Target, a glyoxalase superfamily protein from Robertkochia (possibly just one domain of it): MVLNLKEIHPVLPVKDVKLALNFYTKQLGFELCFMDSENAPGYAGVRKEGAEIHLQWHHSSEWVDGIDRPQLRILCADPDILFRAWRHLVGNEEAGLRDTPWGTREFGVYDPDGNGLIFYRNI

Starting binder, a 124-residue nanobody (VHH): QVQLQESGGGLVQAGGSLKLSCTASGLNFGYNAMGWFRQIARKKREFVASISARGGSTNYLDSVKGRFIISRDDAKNTLYLQMNSLKPEDTAVYYCAALPGPPPSPEEEGYRYWGQGTQVTVSS

The site consisted of the target's strand residues F34, M35, Y43, Q56 and W57, plus its loop residues D36, S37, N39, A40, P41, G42 and H59. Numbering runs sequentially along each chain, with no antibody scheme. All structures and binding effects here came from a prediction model, not from lab tests.

In the binder's CDR1, the G26 backbone hydrogen-bonded to target S37, while L27, N28, Y31 and N32 gathered around target D36. N28 made a backbone-to-backbone hydrogen bond with that aspartate, N32 also hydrogen-bonded to it, and Y31 reached target F34 as well. In CDR3, P100, P102, R112 and Y113 met the target surface around G42, Y43 and W57. Each step mutated the binder and was compared with the parent sequence, meaning the best design up to that point.

Step 1 was R112→V, and for this variant the predicted strength of binding shrank sharply. R112 had rested against target W57, whereas with valine the model could not place the binder reliably. Arginine can lay its long chain and positive tip along an indole ring, and a short, branched valine probably could not replace that.

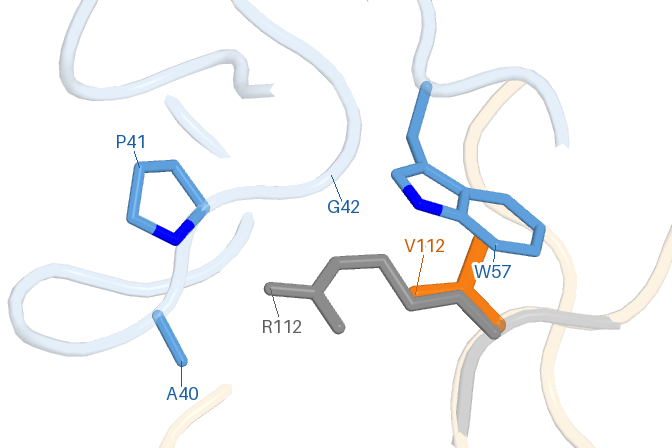
R112→V overlaid on the parent pose near target A40, P41, G42 and W57, with the old side chain gray, the new one orange and target residues blue. These views use one predicted model apiece and draw its polar contacts as dashes; the text counts only contacts that most of the models share.

Step 2 combined G101→M with R112→W, which likely made a much looser binder than the parent sequence. G101 had only grazed target Y43 and Q56, and no convincing complex emerged once it and the arginine on W57 were replaced. Added bulk in CDR3 might have hurt at either position.

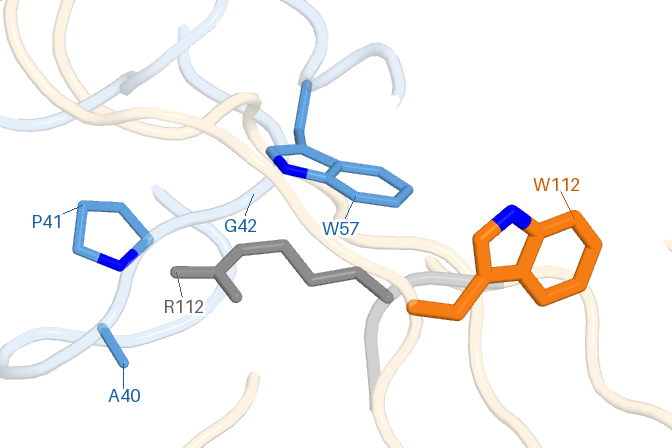
R112→W overlaid on the parent pose beside target G42 and W57.

Step 3 paired L27→T with R112→Y, and the model's call was that binding went far down. The parent had L27 against target D36 and R112 against W57, but the variant had no trustworthy pose. Threonine offers less nonpolar surface and tyrosine carries no charge, so either could have contributed.

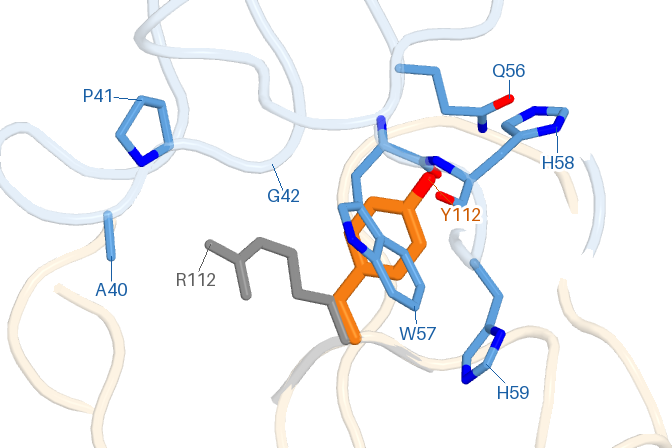
R112→Y overlaid on the parent pose near target G42, Q56, W57 and H59.

In step 4, the Y31→F and N32→Y substitutions greatly reduced predicted affinity. Y31 had leaned on target F34 and D36, and N32 had hydrogen-bonded to D36. With a hydroxyl gone and a small amide swapped for a large ring, the placement became uncertain. Disturbing the polar surroundings of D36 was a plausible cause, though the two effects could not be separated.

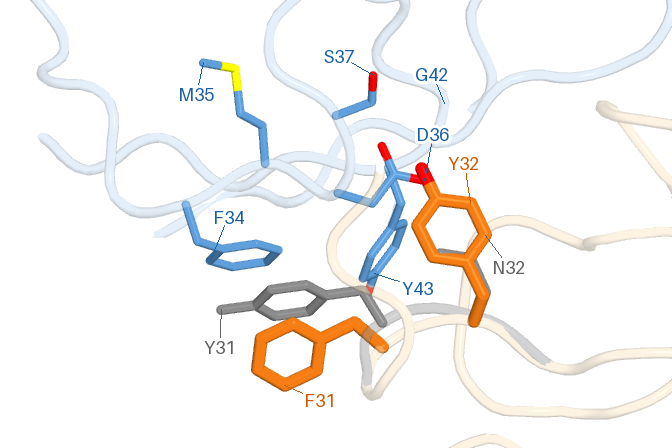
Y31→F and N32→Y overlaid on the parent pose around target F34, M35 and D36.

Step 5 tried G101→D alone, and computed binding strength fell steeply. The glycine's light touch on target Y43 and Q56 gave way to no dependable binding mode. Sitting between two prolines, this position may need glycine's backbone freedom, or may simply lack room for a side chain, especially a charged one.

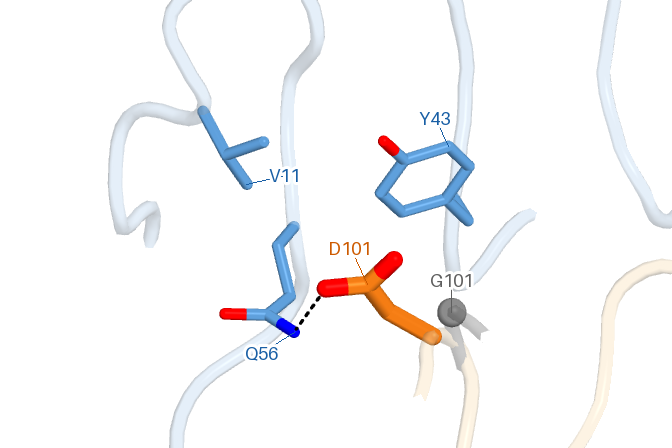
G101→D near target V11, Y43 and Q56.

Step 6, N32→Y with R112→F, likely left the binder far looser. It replaced both the amide bonded to target D36 and the arginine lying on W57, and the model settled on no clear pose. An aromatic ring might seem a natural partner for tryptophan, but none had worked at 112, although each had come with a second mutation.

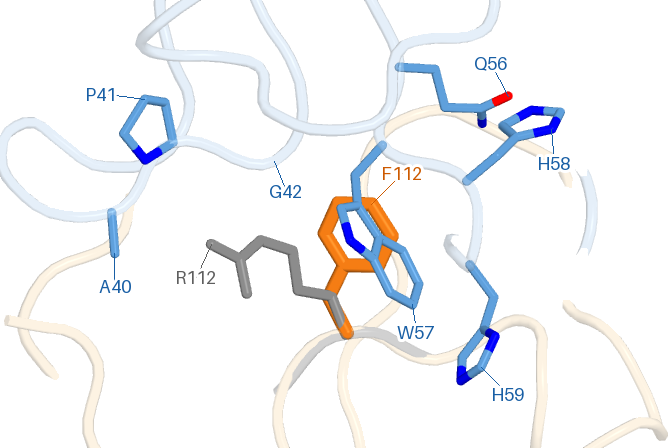
R112→F overlaid on the parent pose beside target G42, Q56 and W57.

For step 7, G110→K, the prediction was that binding went up. This CDR3 position only brushed target W57, as glycine and as lysine, so the contacts did not explain the gain. The added positive charge, just after a run of glutamates in the binder, or a less flexible backbone may have steadied the loop. The K110 variant became the parent sequence.

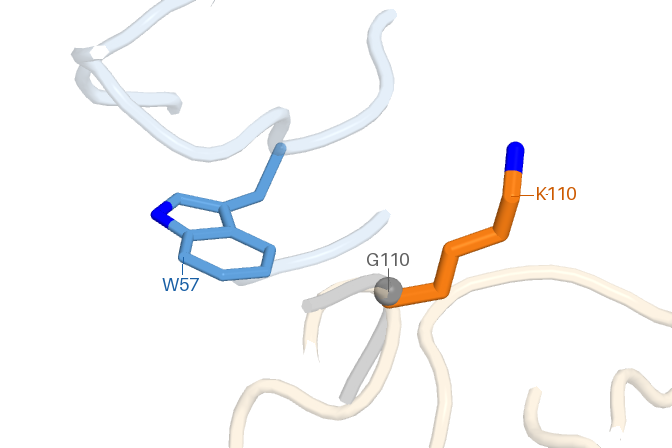
G110→K near target W57.

In step 8, the Y31→F substitution on its own reduced modelled affinity. Phenylalanine still sat against target F34 and D36, so the contacts gave no clear reason. Since only the hydroxyl was removed, a polar ring edge seemed to suit this spot beside an aspartate.

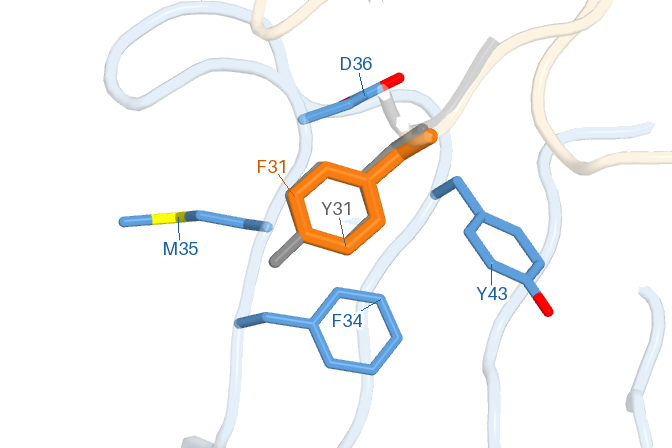
Y31→F among target F34, M35, D36 and Y43.

Step 9 made Y111→L and Y113→L, and the expected strength of binding dropped heavily. Y111 had hardly contacted target W57, while Y113 had hydrogen-bonded to the backbone of target A40 and G42. The double mutant could not be placed with confidence. Leucine's side chain cannot make those bonds, but losing a ring that supported CDR3 itself could also have been responsible.

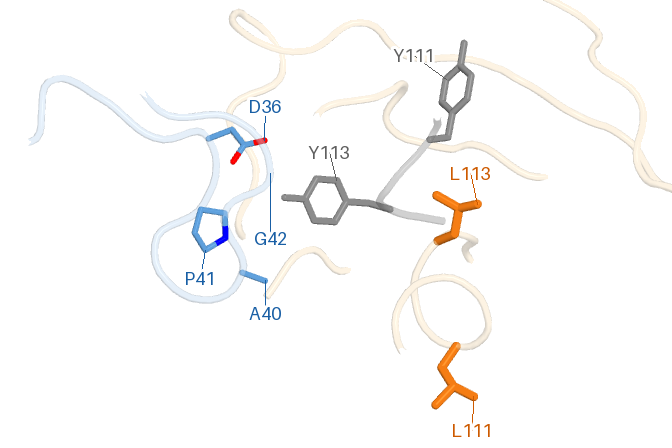
Y113→L and Y111→L overlaid on the parent pose near target D36, A40, P41 and G42.

Step 10, P100→L, likely produced a much weaker binder. P100 had nestled against target G42, Y43 and W57 while its backbone hydrogen-bonded to Q56, and leucine yielded no reliable complex. Proline's compact ring probably both fitted this spot and held the backbone in position for that bond.

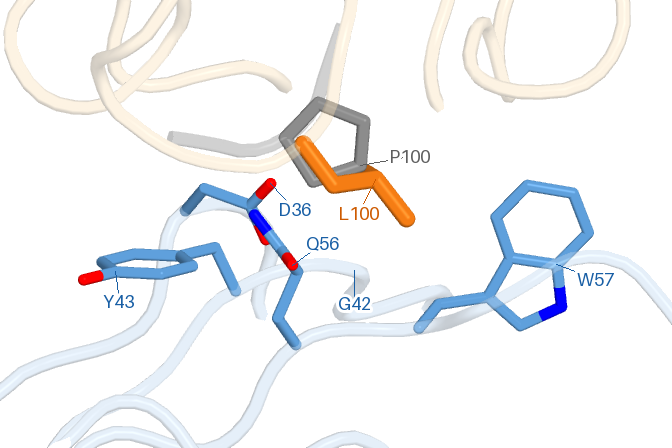
P100→L among target G42, Y43, Q56 and W57.

Step 11 joined G26→R to R112→I, and the computed call was a large fall in binding. The parent's backbone bond from G26 to target S37 and its R112 contact with W57 gave way to an uncertain pose. Isoleucine shares valine's branched, uncharged character, so it might have been enough, leaving the effect of R26 unknown.

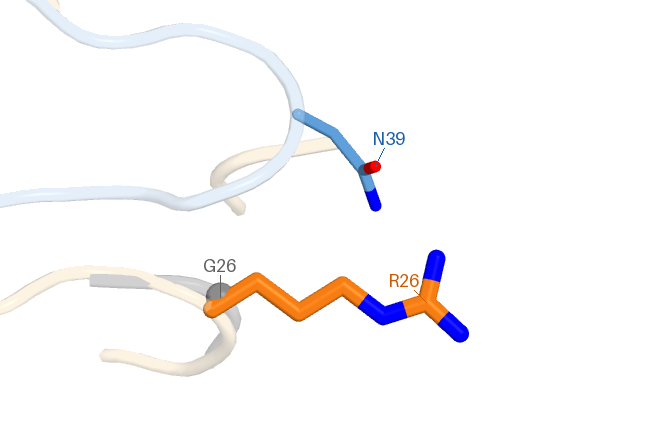
G26→R overlaid on the parent pose near target N39.

In step 12, the P100→F substitution severely reduced predicted affinity. Phenylalanine might have stacked with target Y43 or W57, yet it gave no credible arrangement in place of proline's packing and its bond to Q56. Together with leucine, this suggested that shape and rigidity mattered more here than extra hydrophobic surface.

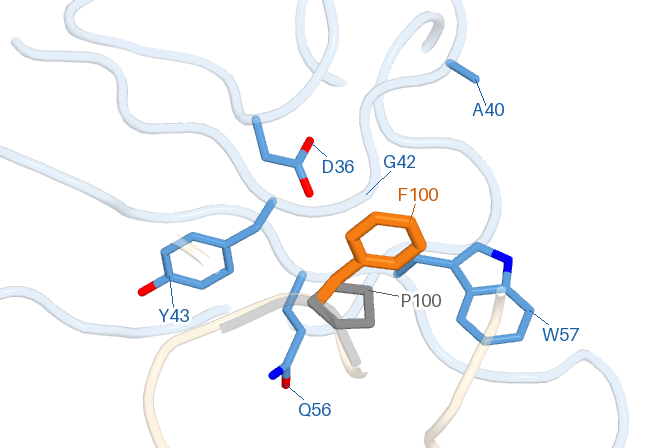
P100→F among target G42, Y43, Q56 and W57.

Step 13 was G101→P with R112→I, and modelled binding strength shrank drastically. The model found no firm pose without the glycine near target Y43 and Q56 and the arginine on W57. A run of four prolines would restrict CDR3 considerably, but the change at 112 was an equally good suspect.

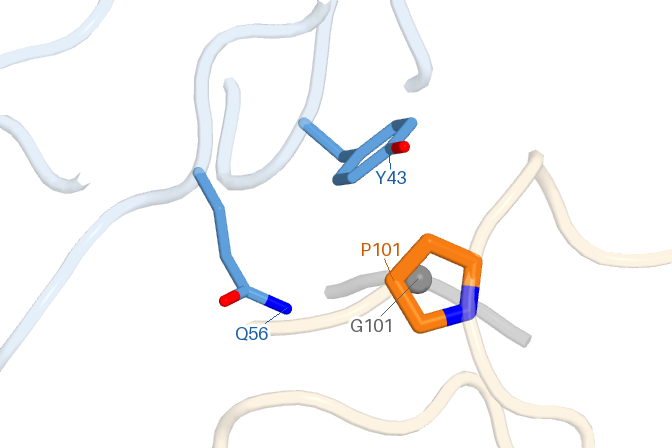
G101→P beside target Y43 and Q56.

Step 14, G101→I with R112→L, likely loosened binding a great deal. The same contacts with target Y43, Q56 and W57 were at stake, and the placement was again unreliable. The result fitted both a need for glycine at 101 and a need for more than a greasy side chain at 112, without distinguishing them.

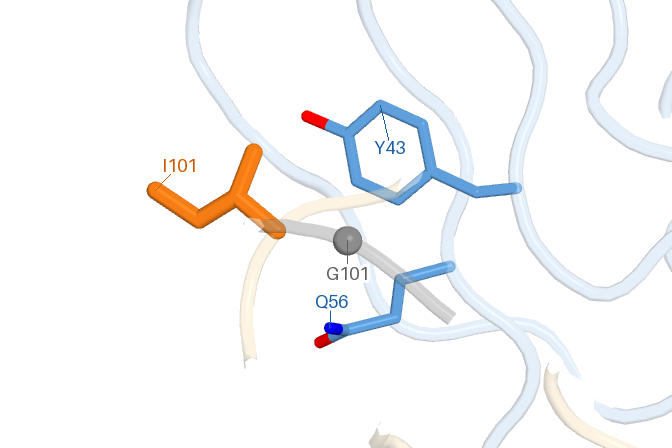
G101→I beside target Y43 and Q56.

For step 15, Y113→E, the predicted call was that binding stayed about flat. The tyrosine's bonds to the backbone of target A40 and G42 disappeared, glutamate found no lasting contact, and binder P100 lost its packing on Y43. However, binder R112 picked up hydrogen bonds to the backbone of A40 and P41, which may have compensated. Losing the Y113 bonds was therefore unlikely to be the whole story in step 9. The parent sequence kept its tyrosine.

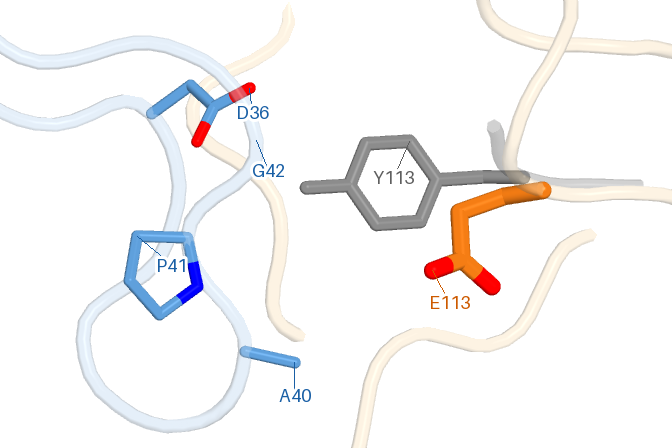
Y113→E near target D36, A40, P41 and G42.

In step 16, the L27→Y substitution lowered expected affinity. Tyrosine lay against target D36 just as leucine had, so the contacts left the loss unexplained. The larger ring may have fitted less comfortably within CDR1.

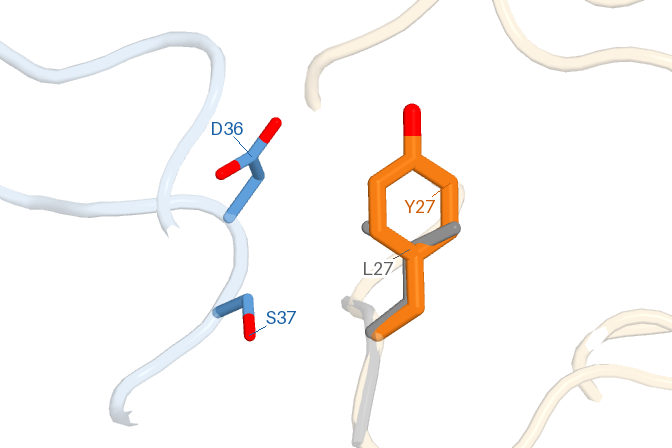
L27→Y beside target D36 and S37.

Step 17 combined P103→D with R112→K, and the predicted strength of binding grew. Position 103 had no persistent target contact before or after. K112 kept the packing on target W57 and extended it to G42, while binder Y113 gained a hydrogen bond to target D36. Lysine preserves arginine's positive charge and flexible reach with a slimmer tip, which may have let the loop settle better. D103 could also have reshaped CDR3, so neither mutation earned the credit alone. Both were carried forward.

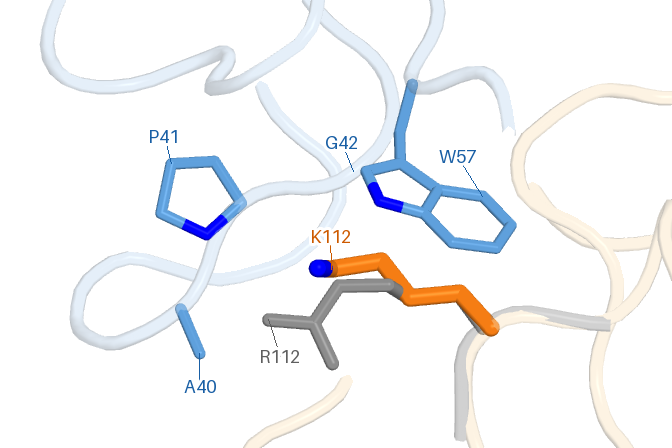
R112→K beside target A40, P41, G42 and W57.

The best design overall carried P103→D, G110→K and R112→K. It was predicted to bind far better than the starting nanobody, with moderate confidence in the modelled interface.

Its sequence: QVQLQESGGGLVQAGGSLKLSCTASGLNFGYNAMGWFRQIARKKREFVASISARGGSTNYLDSVKGRFIISRDDAKNTLYLQMNSLKPEDTAVYYCAALPGPDPSPEEEKYKYWGQGTQVTVSS

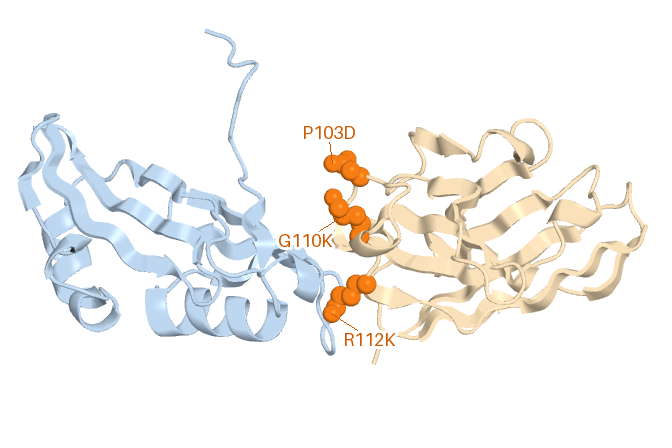
The whole final complex, with the target pale blue, the binder pale orange and the side chains that differ from the start as orange spheres.

For this target, the predictions favored a binder that surrounded D36 with CDR1 and covered G42, Y43 and W57 with CDR3. In CDR1, they preferred leucine to tyrosine at 27, and tyrosine to phenylalanine at 31, where the final ring met target F34, M35 and D36. Binder G26, N28 and N32 supplied the hydrogen bonds to target S37 and D36, though none was tested alone.

In CDR3, they favored compact P100 and minimal G101, with P102 (never varied) resting on target Y43. Position 112 did best with a long, flexible, positive side chain against W57. Lysine helped at 110, and aspartate at 103 accompanied a gain, despite little or no target contact at either. Y113 bonded to target D36 and the A40 and G42 backbone, although glutamate was tolerated there with R112 next door.

The changes the predictions argued against were larger residues at 100, replacing G101, and aliphatic or aromatic residues at 112, bearing in mind that only aspartate at 101 and valine at 112 were tried singly. Tyrosine at 32 and the leucine pair at 111 and 113 also appeared only in designs with much weaker predicted binding.